The target is an F5/8 type C domain-containing protein from Diacronema lutheri, possibly just one domain of it: MSDNLASAENGGQALIATSWDQAHPPEHAIDGDDATFWVTTGMFPQELVVTLPASSAVARVMLRSVGIRRISIHACPTEQPGAYDTVLPETEIADGAGSRQSEVFTVKMEAVRHVKLVIHAGWDHFVAVNDIRLDGRKLD

Our starting design is a 79-residue minibinder: QRLEERVEEAAYLVRYFTFLKRLLGQSPSDEDFGQMPDKTLRELLEVLEENEERLVEEHGVPRSQIERTKRDIREYLAR

A model of the two together, with the target as the first chain:
């Protein structure tokens, strides 16, 4: 089974989310269960920050979601959250006719502790994130 | 709370519950409606019933979404 560096099981944490419903909190994006989700409840842009338990190299970000129209991805290498570098510029994701979106983004995160997703726009007033997976390796 | 603010909130909630229903493939759960006191849900239902044309014409809320949301709220309140 492929390990997800961001999963709560492996020590990942949903550090910051700019909005959510109590029934659908940001931790649902990293719990490994596609049936659960984080839902946004505020105006765009919306942000989610996932913190890794150790500095890691990440080559792919895998995203399962509903309603995301434009997203960017940013990385912070320091243990204390600070400056973020853009690793995926603003990218449009097709609506999928209202179905679940499934995206794989190739990125270059050579040493990362915090990954920020910025959702700039949705196809609806709300978006949901079912699963975020970070494929890579821990650094020693 | 002013009527216009209540109508705007109702429009938001109809859209939100419609989005959740699409996501879940079923009516919103007890956890979603259960976060609102029954009194608040009854007040929302009243706003939807009394202001449907305004929601359609002024807020762009599809009538079918309003009707389905009213049905779902009524079913939840009858639990």
């Amino acid at each position: 089974m492929s390990d997800n560096l961001a999963s709560a099981e492996n020590g990942g944490q949903a550090l910051i989310a700019t909005s959510w419903d109590q029934a659908h909190p940001p931790e649902h994006a990293i719990d490994g269960d596609d049936a659960t989700f984080w839902v946004t409840t505020g105006m765009f842009p919306q942000e989610l920050v996932v913190t890794l338990p150790a500095s890691s190299a990440v080559a792919r970000v895998m995203l399962r979601s509903v309603g995301i129209r434009r997203i960017s991805i940013h990385a912070c290498p320091t243990e204390q959250p600070g400056a973020y570098d853009t690793v995926l510029p603003e990218t449009e994701i097709a609506d999928g006719a209202g179905s679940r979106q499934s995206e794989v983004f190739t990125v270059k995160m050579e040493a990362v502790r915090h990954v920020k997703l910025v959702i700039h726009a949705g196809w609806d007033h709300f978006v949901a994130v079912n699963d975020i997976r970070l494929d890579g390796r821990k650094l020693d | 709370q002013r009527l216009e603010e209540r109508v705007e909130e109702a429009a938001y909630l109809v859209r939100y519950f419609t989005f959740l229903k699409r996501l879940l493939g079923q009516s919103p759960s007890d956890e979603d409606f259960g976060q609102m006191p029954d009194k608040t849900l009854r007040e929302l239902l009243e706003v939807l019933e009394e202001n449907e044309e305004r929601l359609v014409e002024e807020h762009g809320v599809p009538r079918s979404q309003i009707e389905r949301t009213k049905r779902d709220i009524r079913e939840y309140l009858a639990r």

Let's begin with the site. The target offers a hydrophobic patch, formed by Val66, Val127 and Ala128 on strands and Phe37, Val39 and Phe126 on loops. Nearby are polar loop residues, including Asp21, His24, Thr41, Asp124 and His125. The binder lays its first helix across the patch, while its second helix meets the target loop running from Asp21 to His24.

Each round makes one or more replacements in the best binder so far, which we'll call the template. Every structure and outcome here is computed rather than measured, so take each as a presumably reasonable guess.

## Round 1: Tyr16Leu

We start in the first helix with Tyr16Leu. The tyrosine hydrogen-bonds to the target's Asp21 and rests against its Val39, Thr41 and Phe126. Weighed against the template, the variant is predicted to bind far worse. It has no reliable placement on the target, which suggests that this design leans on the ring, its hydroxyl, or both. We keep the tyrosine.

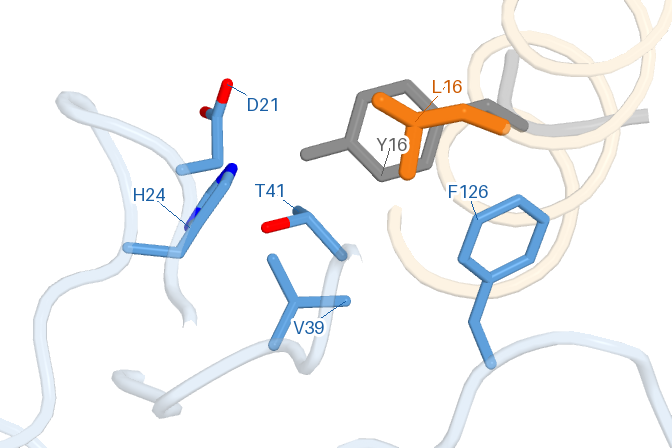
Tyr16Leu, with the old side chain in gray, the new one in orange, and target Asp21, His24, Val39, Thr41 and Phe126 in blue. In every panel, a dashed line is a polar contact in that particular model; a bond that most other predictions lack is treated as absent in the text.

## Round 2: Leu20Ile

One helical turn along, Leu20Ile alters a residue lying against the target's Phe37. The change seems to help predicted binding. Isoleucine keeps that contact and also reaches the target's Val39, perhaps because branching nearer the backbone fits this surface more snugly. This becomes our template.

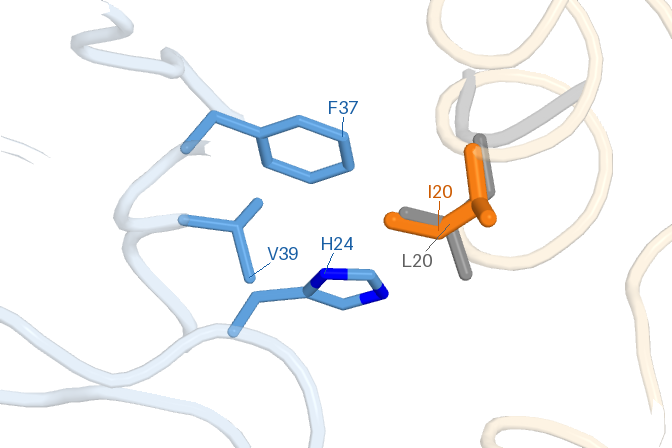
Leu20Ile beside target His24, Phe37 and Val39.

## Round 3: Tyr12Ser

Next comes Tyr12Ser, in the same helix. This tyrosine hydrogen-bonds to the backbone of target Thr41 and leans on target Phe126. After the replacement, the binder is expected to bind more loosely. Serine loses the hydrogen bond and only grazes Phe126: it has a hydroxyl, but presumably lacks the reach. The template stands.

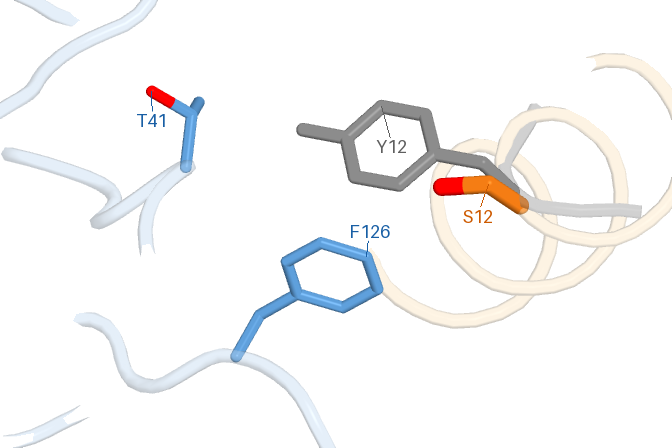
Tyr12Ser beside target Thr41 and Phe126.

## Round 4: Tyr16Asn

Tyr16Asn puts a small amide where the ring meets the target's Asp21, Val39 and Phe126. By the model's reckoning, this is a much weaker binder than the template, and we set it aside. No dependable complex emerges. Asparagine can form hydrogen bonds, but it probably cannot supply the ring's hydrophobic surface.

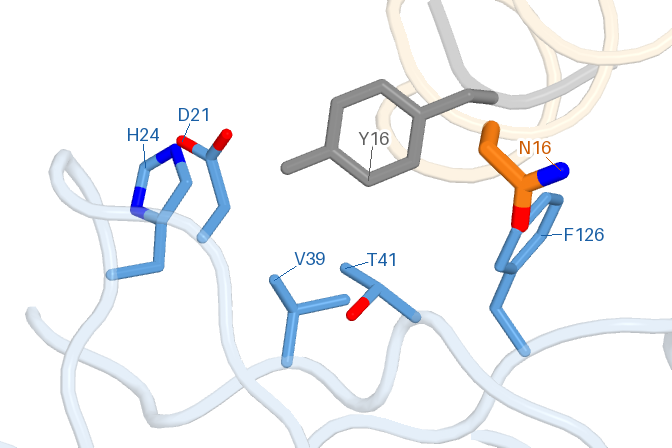
Tyr16Asn laid onto the earlier design's pose, near target Asp21, Val39 and Phe126.

## Round 5: Arg22Lys

Late in the first helix, Arg22 forms a salt bridge with the target's Asp124. When you put Arg22Lys into the binder, predicted affinity roughly holds. Lysine makes the same bridge, so a positive charge on a long, flexible side chain appears sufficient. The template keeps arginine.

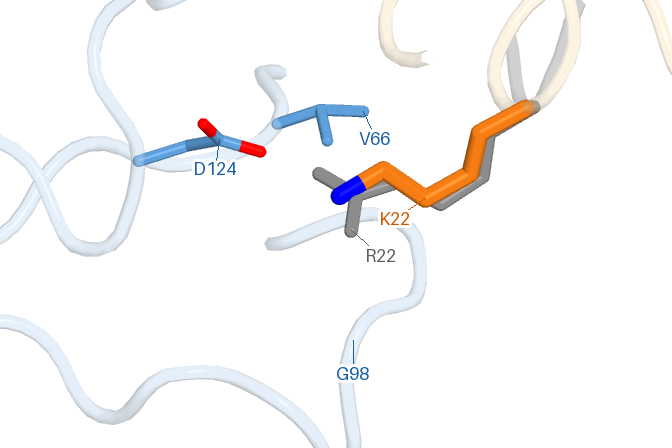
Arg22Lys with target Val66, Gly98 and Asp124.

## Round 6: Tyr12Arg, Arg15Tyr, Phe19Glu, Ile20Leu

Now Tyr12Arg, Arg15Tyr, Phe19Glu and Ile20Leu arrive together. The binder's Tyr12 and Arg15 both meet target Phe126, and its Ile20 touches target Phe37 and Val39. Its Phe19 nestles among the target's Val39, Val66, Asp124, Phe126, Val127 and Ala128.

Set against the template, the variant's computed binding is far worse, so we drop it. There is no trustworthy pose to inspect. Putting a negative charge in a greasy patch beside an aspartate is a plausible cause, but we cannot separate the replacements.

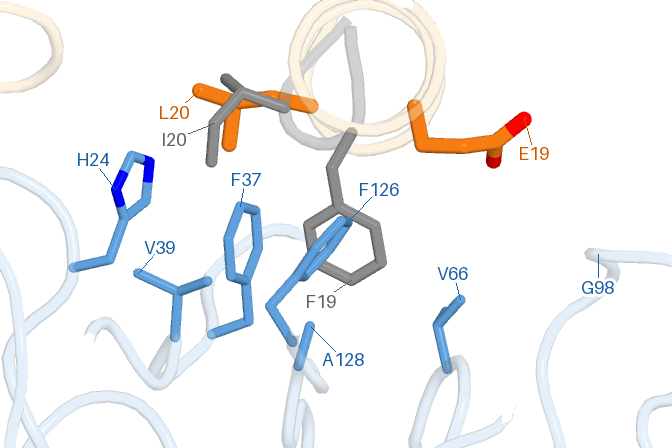
Phe19Glu and Ile20Leu among target Phe37, Val39, Val66, Phe126 and Ala128.

## Round 7: Arg15Tyr, Tyr16Asn

Here Arg15Tyr is paired with Tyr16Asn. The arginine lies along the target's His125 and Phe126, and the original tyrosine bonds to its Asp21. The pair seems to hurt badly, with the prediction settling on no clear pose. Tyr16Asn did that alone, so we learn little about position 15, and keep neither.

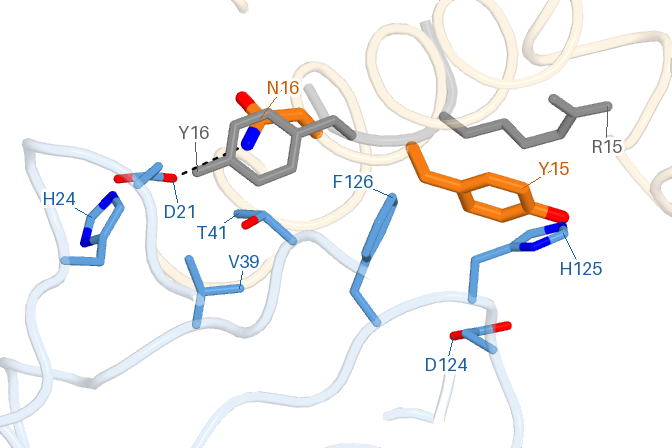
Arg15Tyr and Tyr16Asn near target Asp21, Val39, His125 and Phe126.

## Round 8: Phe19Leu, Ile20Met, Arg22His, Glu31Val

Phe19Leu and Ile20Met change residues on the hydrophobic patch, Arg22His changes the partner of target Asp124, and Glu31Val changes a second-helix residue that brushes target Ala23. After these replacements, the binder is predicted to bind far more loosely. Its placement is uncertain, though losing an aromatic ring and a dependable positive charge together could account for the fall. The template is unchanged.

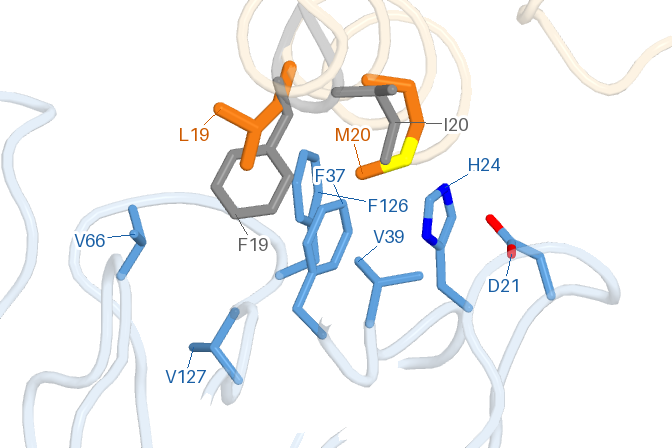
Phe19Leu and Ile20Met with target Phe37, Val39, Val66, Phe126 and Val127.

## Round 9: Leu23Val, Met36Tyr

Leu23Val shortens a first-helix residue that sits against the target's Phe37, Val66 and Ala128. Met36Tyr alters a loop residue with no lasting target contact. By the model's reckoning, this variant is a stronger binder than the template, and both replacements carry forward.

Valine keeps the same partners, and the new tyrosine makes no steady contact. Elsewhere, binder Gln35 gains a hydrogen bond to the backbone of target Gln22, binder Asp32 no longer crowds the like-charged target Asp21, and binder Tyr16 loses touch with target Val39. The binder may be settling a little differently, but we can't say which replacement is responsible.

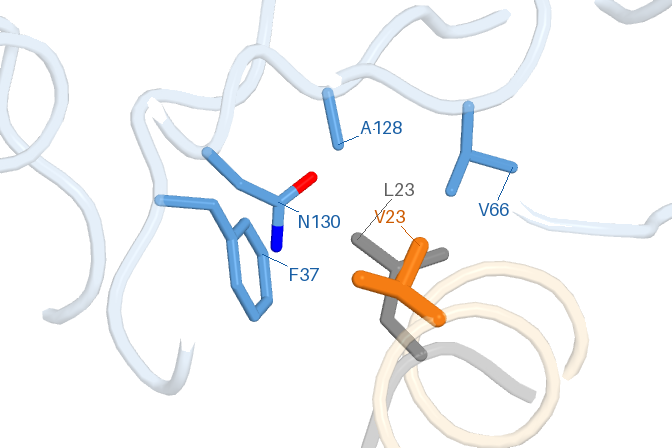
Leu23Val beside target Phe37, Val66, Ala128 and Asn130.

## Round 10: Tyr12Asp, Phe19Glu, Ile20Asn, Val23Phe

Consider Tyr12Asp, Phe19Glu, Ile20Asn and Val23Phe. The outgoing residues span the target's patch from Phe126 to Phe37. When you put these into the binder, predicted affinity falls steeply, and no convincing complex remains. Polar groups probably pay heavily to shed water against this surface, and phenylalanine may crowd position 23. We keep none of them.

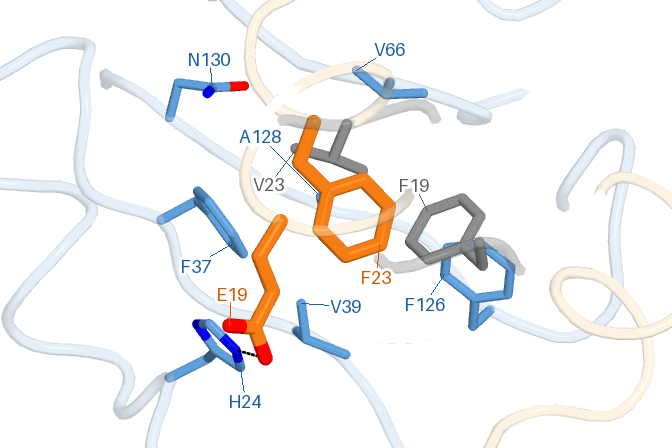
Val23Phe and Phe19Glu among target Phe37, Val39, Val66, Phe126 and Ala128.

## Round 11: Leu24Gln

Leu24Gln changes a residue near the end of the first helix that touches the target's Phe37. Compared with the template, its modelled binding is judged about equivalent. Glutamine still lies against that ring, suggesting an edge position with room for a polar tip. The template retains leucine.

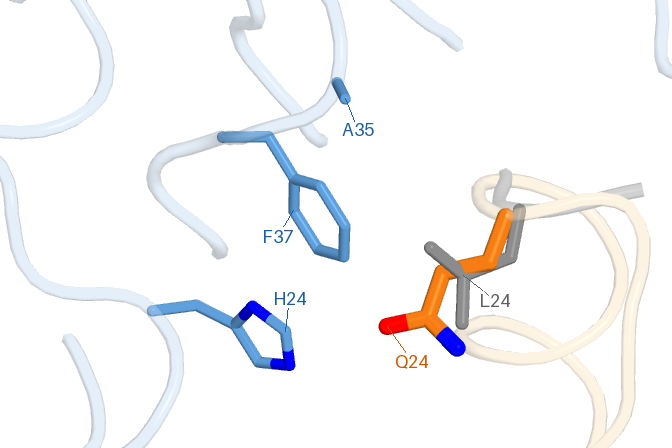
Leu24Gln near target His24, Ala35 and Phe37.

## Round 12: Leu24Gln, Ser27Pro

Now Leu24Gln, at that same contact with target Phe37, comes with Ser27Pro, at a loop position without a steady partner. The combination seems to do little to predicted binding. Glutamine only skims the target's His24 and Phe37, proline finds no partner, and binder Gln35 loses its bond to target Gln22. Those contacts may contribute little, and the template stays.

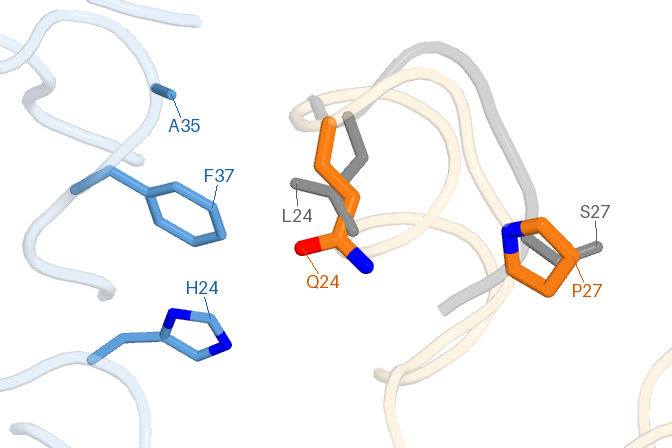
Leu24Gln and Ser27Pro with target His24, Ala35 and Phe37.

## Round 13: Leu24Gly, Asp32Asn

Leu24Gly removes the side chain touching target Phe37, while Asp32Asn neutralizes a second-helix residue that hydrogen-bonds to target His24. After both, the binder is expected to hold on more loosely, so we pass over it.

Glycine hardly reaches Phe37 and asparagine loses the hydrogen bond, although binder Ile20 and Gln35 pick up contacts with target Val39 and Ala23, respectively. Either loss could matter, as could glycine's tendency to loosen a helix.

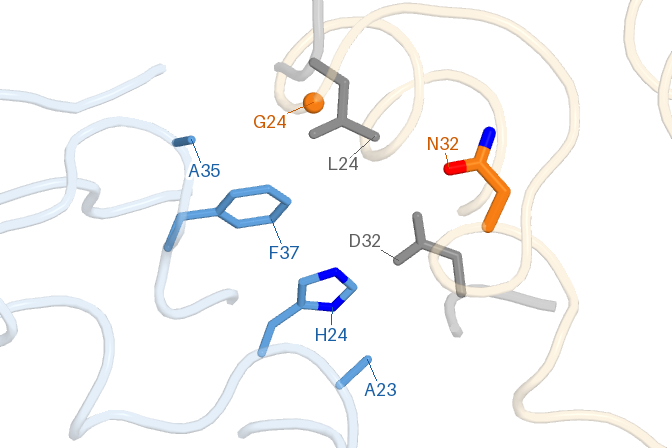
Asp32Asn and Leu24Gly near target Ala23, His24, Ala35 and Phe37.

## Round 14: Tyr12Phe, Arg15His, Phe19Leu, Glu31Asp

Tyr12Phe, Arg15His and Phe19Leu all change neighbors of target Phe126, and Glu31Asp shortens a residue resting on target Ala23. By the model's reckoning, this variant is far weaker than the template, and it goes no further.

Binder Phe12 still touches target Thr41 and Phe126 but loses the hydrogen bond, while binder His15 gains one to target His125. Leucine at 19 misses the target's Val66, Asp124 and Ala128, and aspartate at 31 loses its partner. Binder Val23, Leu24 and Gln35 also give up contacts. An underfilled hydrophobic patch is a likely contributor, though the round doesn't isolate it.

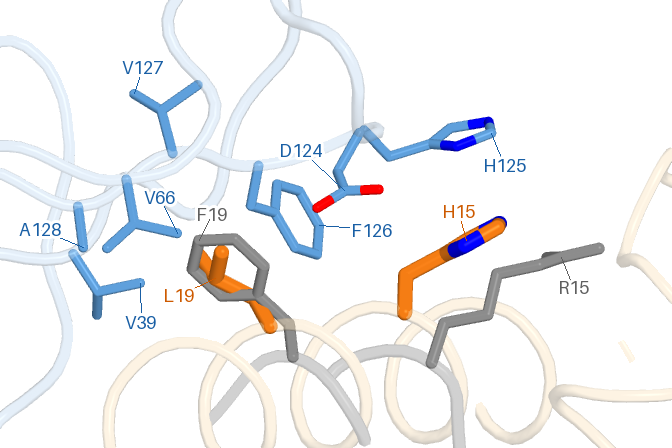
Phe19Leu and Arg15His with target Val39, Val66, His125, Phe126 and Ala128.

## Round 15: Arg15Pro, Gln35Glu

Arg15Pro replaces the residue lying along target His125 and Phe126, and Gln35Glu replaces the one bonded to the backbone of target Gln22. When you put them in, computed affinity drops sharply, so the template stands.

The binder shifts on the target. Glutamate now forms a salt bridge with target Arg70, proline merely grazes target Asp21, Thr40 and Thr41, and the bridge to target Asp124 is gone. Proline probably distorts the first helix, and a charged glutamate side chain cannot donate a hydrogen bond as glutamine does.

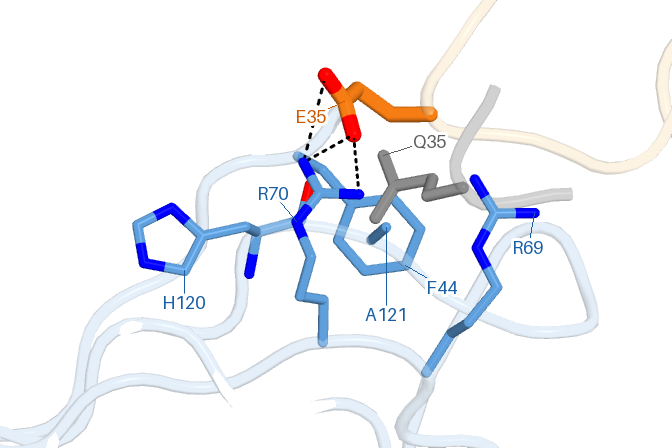
Gln35Glu, with the old binder laid onto the new pose, near target Phe44, Arg70 and Ala121.

## Round 16: Tyr16Ile, Arg22His

Tyr16Ile changes the contact with target Asp21 and Phe126, and Arg22His the contact with target Gly98 and Asp124. Against the template, predicted binding is judged far worse. Again the binder moves: isoleucine meets target His125, histidine meets target Gly42, and binder Ile20 leaves target Phe37. Giving up both polar links may let the helix slip. We keep neither replacement.

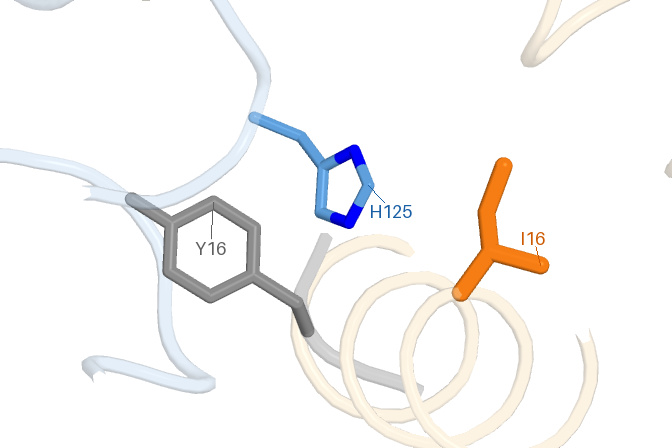
Tyr16Ile beside target His125, with the old binder laid onto the new pose.

## Round 17: Arg15Gly, Arg22Tyr, Leu24Ile, Glu31Leu

Arg15Gly, Arg22Tyr, Leu24Ile and Glu31Leu change residues whose target partners include His125, Asp124, Phe37 and Ala23, respectively. The set seems to hurt predicted binding greatly, and we discard it. With no credible pose, contacts can't tell us why, but it does remove both interface arginines and put a flexible glycine inside a helix.

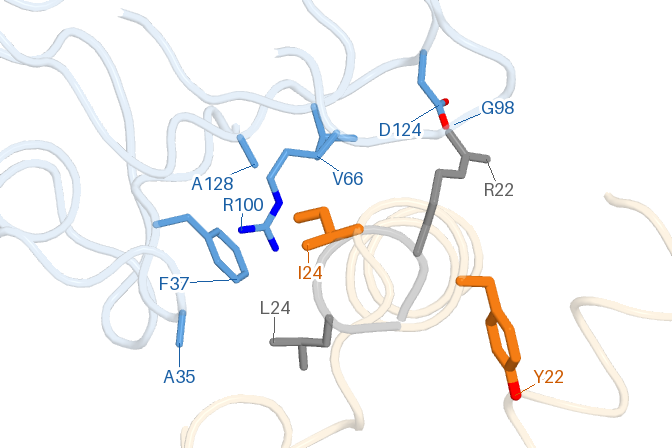
Leu24Ile and Arg22Tyr laid onto the earlier design's pose, near target Phe37, Gly98, Arg100 and Asp124.

## Round 18: Tyr16Leu, Leu24Gln, Arg42Glu, Ile73Val

Tyr16Leu replaces the ring touching target Asp21 and Phe126, and Leu24Gln the leucine on target Phe37. With them come Arg42Glu and Ile73Val, in the third and fourth helices, neither position in steady contact with the target. After these replacements, the binder is predicted to bind tighter, and it becomes the template.

Leucine at 16 keeps only Phe126, and glutamine lightly brushes the target's His24, Phe37 and Arg100. Binder Gln35 switches its hydrogen bond from target Gln22 to Asp21, perhaps standing in for the lost hydroxyl. Yet binder Asp32 is again close to that negative charge, binder Ile20 leaves Phe37, and positions 42 and 73 still have no steady partner. The contacts don't really explain the gain. Remember that Tyr16Leu alone fared far worse in the starting design: its effect apparently depends on the surrounding sequence.

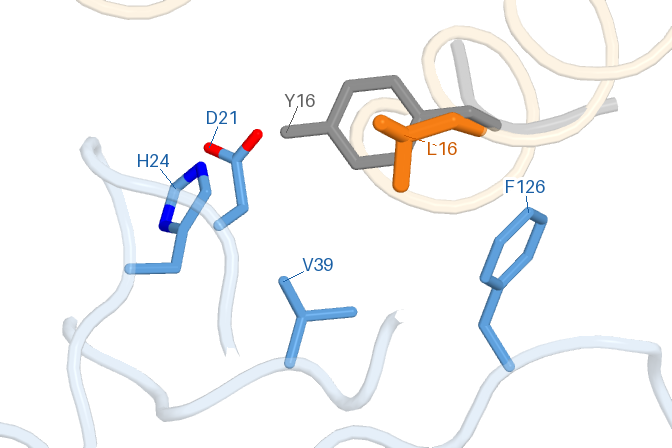
Tyr16Leu with target Asp21, His24, Val39 and Phe126.

## The final design

That variant is our overall best, predicted to bind far better than the start, with a confidently modelled interface. It carries Tyr16Leu, Leu20Ile, Leu23Val, Leu24Gln, Met36Tyr, Arg42Glu and Ile73Val.

Here is its sequence: QRLEERVEEAAYLVRLFTFIKRVQGQSPSDEDFGQYPDKTLEELLEVLEENEERLVEEHGVPRSQIERTKRDVREYLAR

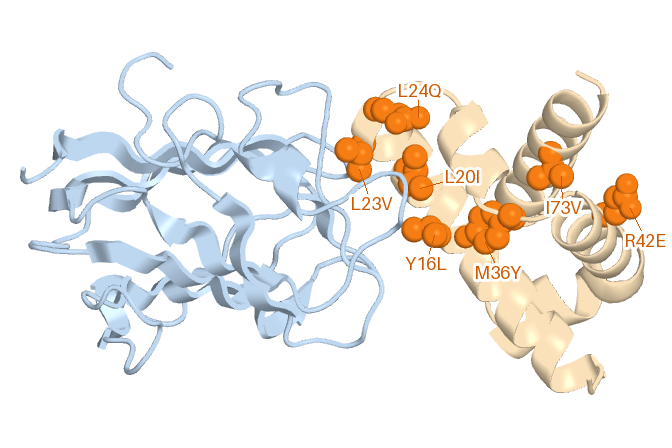
The final complex, with the target pale blue, the binder pale orange, and side chains that differ from the start as orange spheres.

So what does this target want? The predictions favor a helix that covers its hydrophobic patch, with binder Phe19 at the center, a compact valine at 23, and isoleucine over leucine at 20, though that isoleucine ends up against target His24. Around target Phe126, they favor tyrosine at 12, arginine at 15, and tyrosine at 16, with leucine serving there only alongside other replacements. For the polar surroundings, they favor arginine or lysine at 22 facing target Asp124, aspartate at 32 facing target His24, and glutamine at 35 facing target Asp21 or Gln22. Position 24 accepts leucine or glutamine.

Our evidence for positions 15, 19, 23, 32 and 35 comes only from combined replacements, so hold it more lightly. With that caution, the predictions steer us away from shrinking or charging position 19, from short polar residues at 12 or 16, from losing the positive charge at 22, and from proline or glycine in the first helix.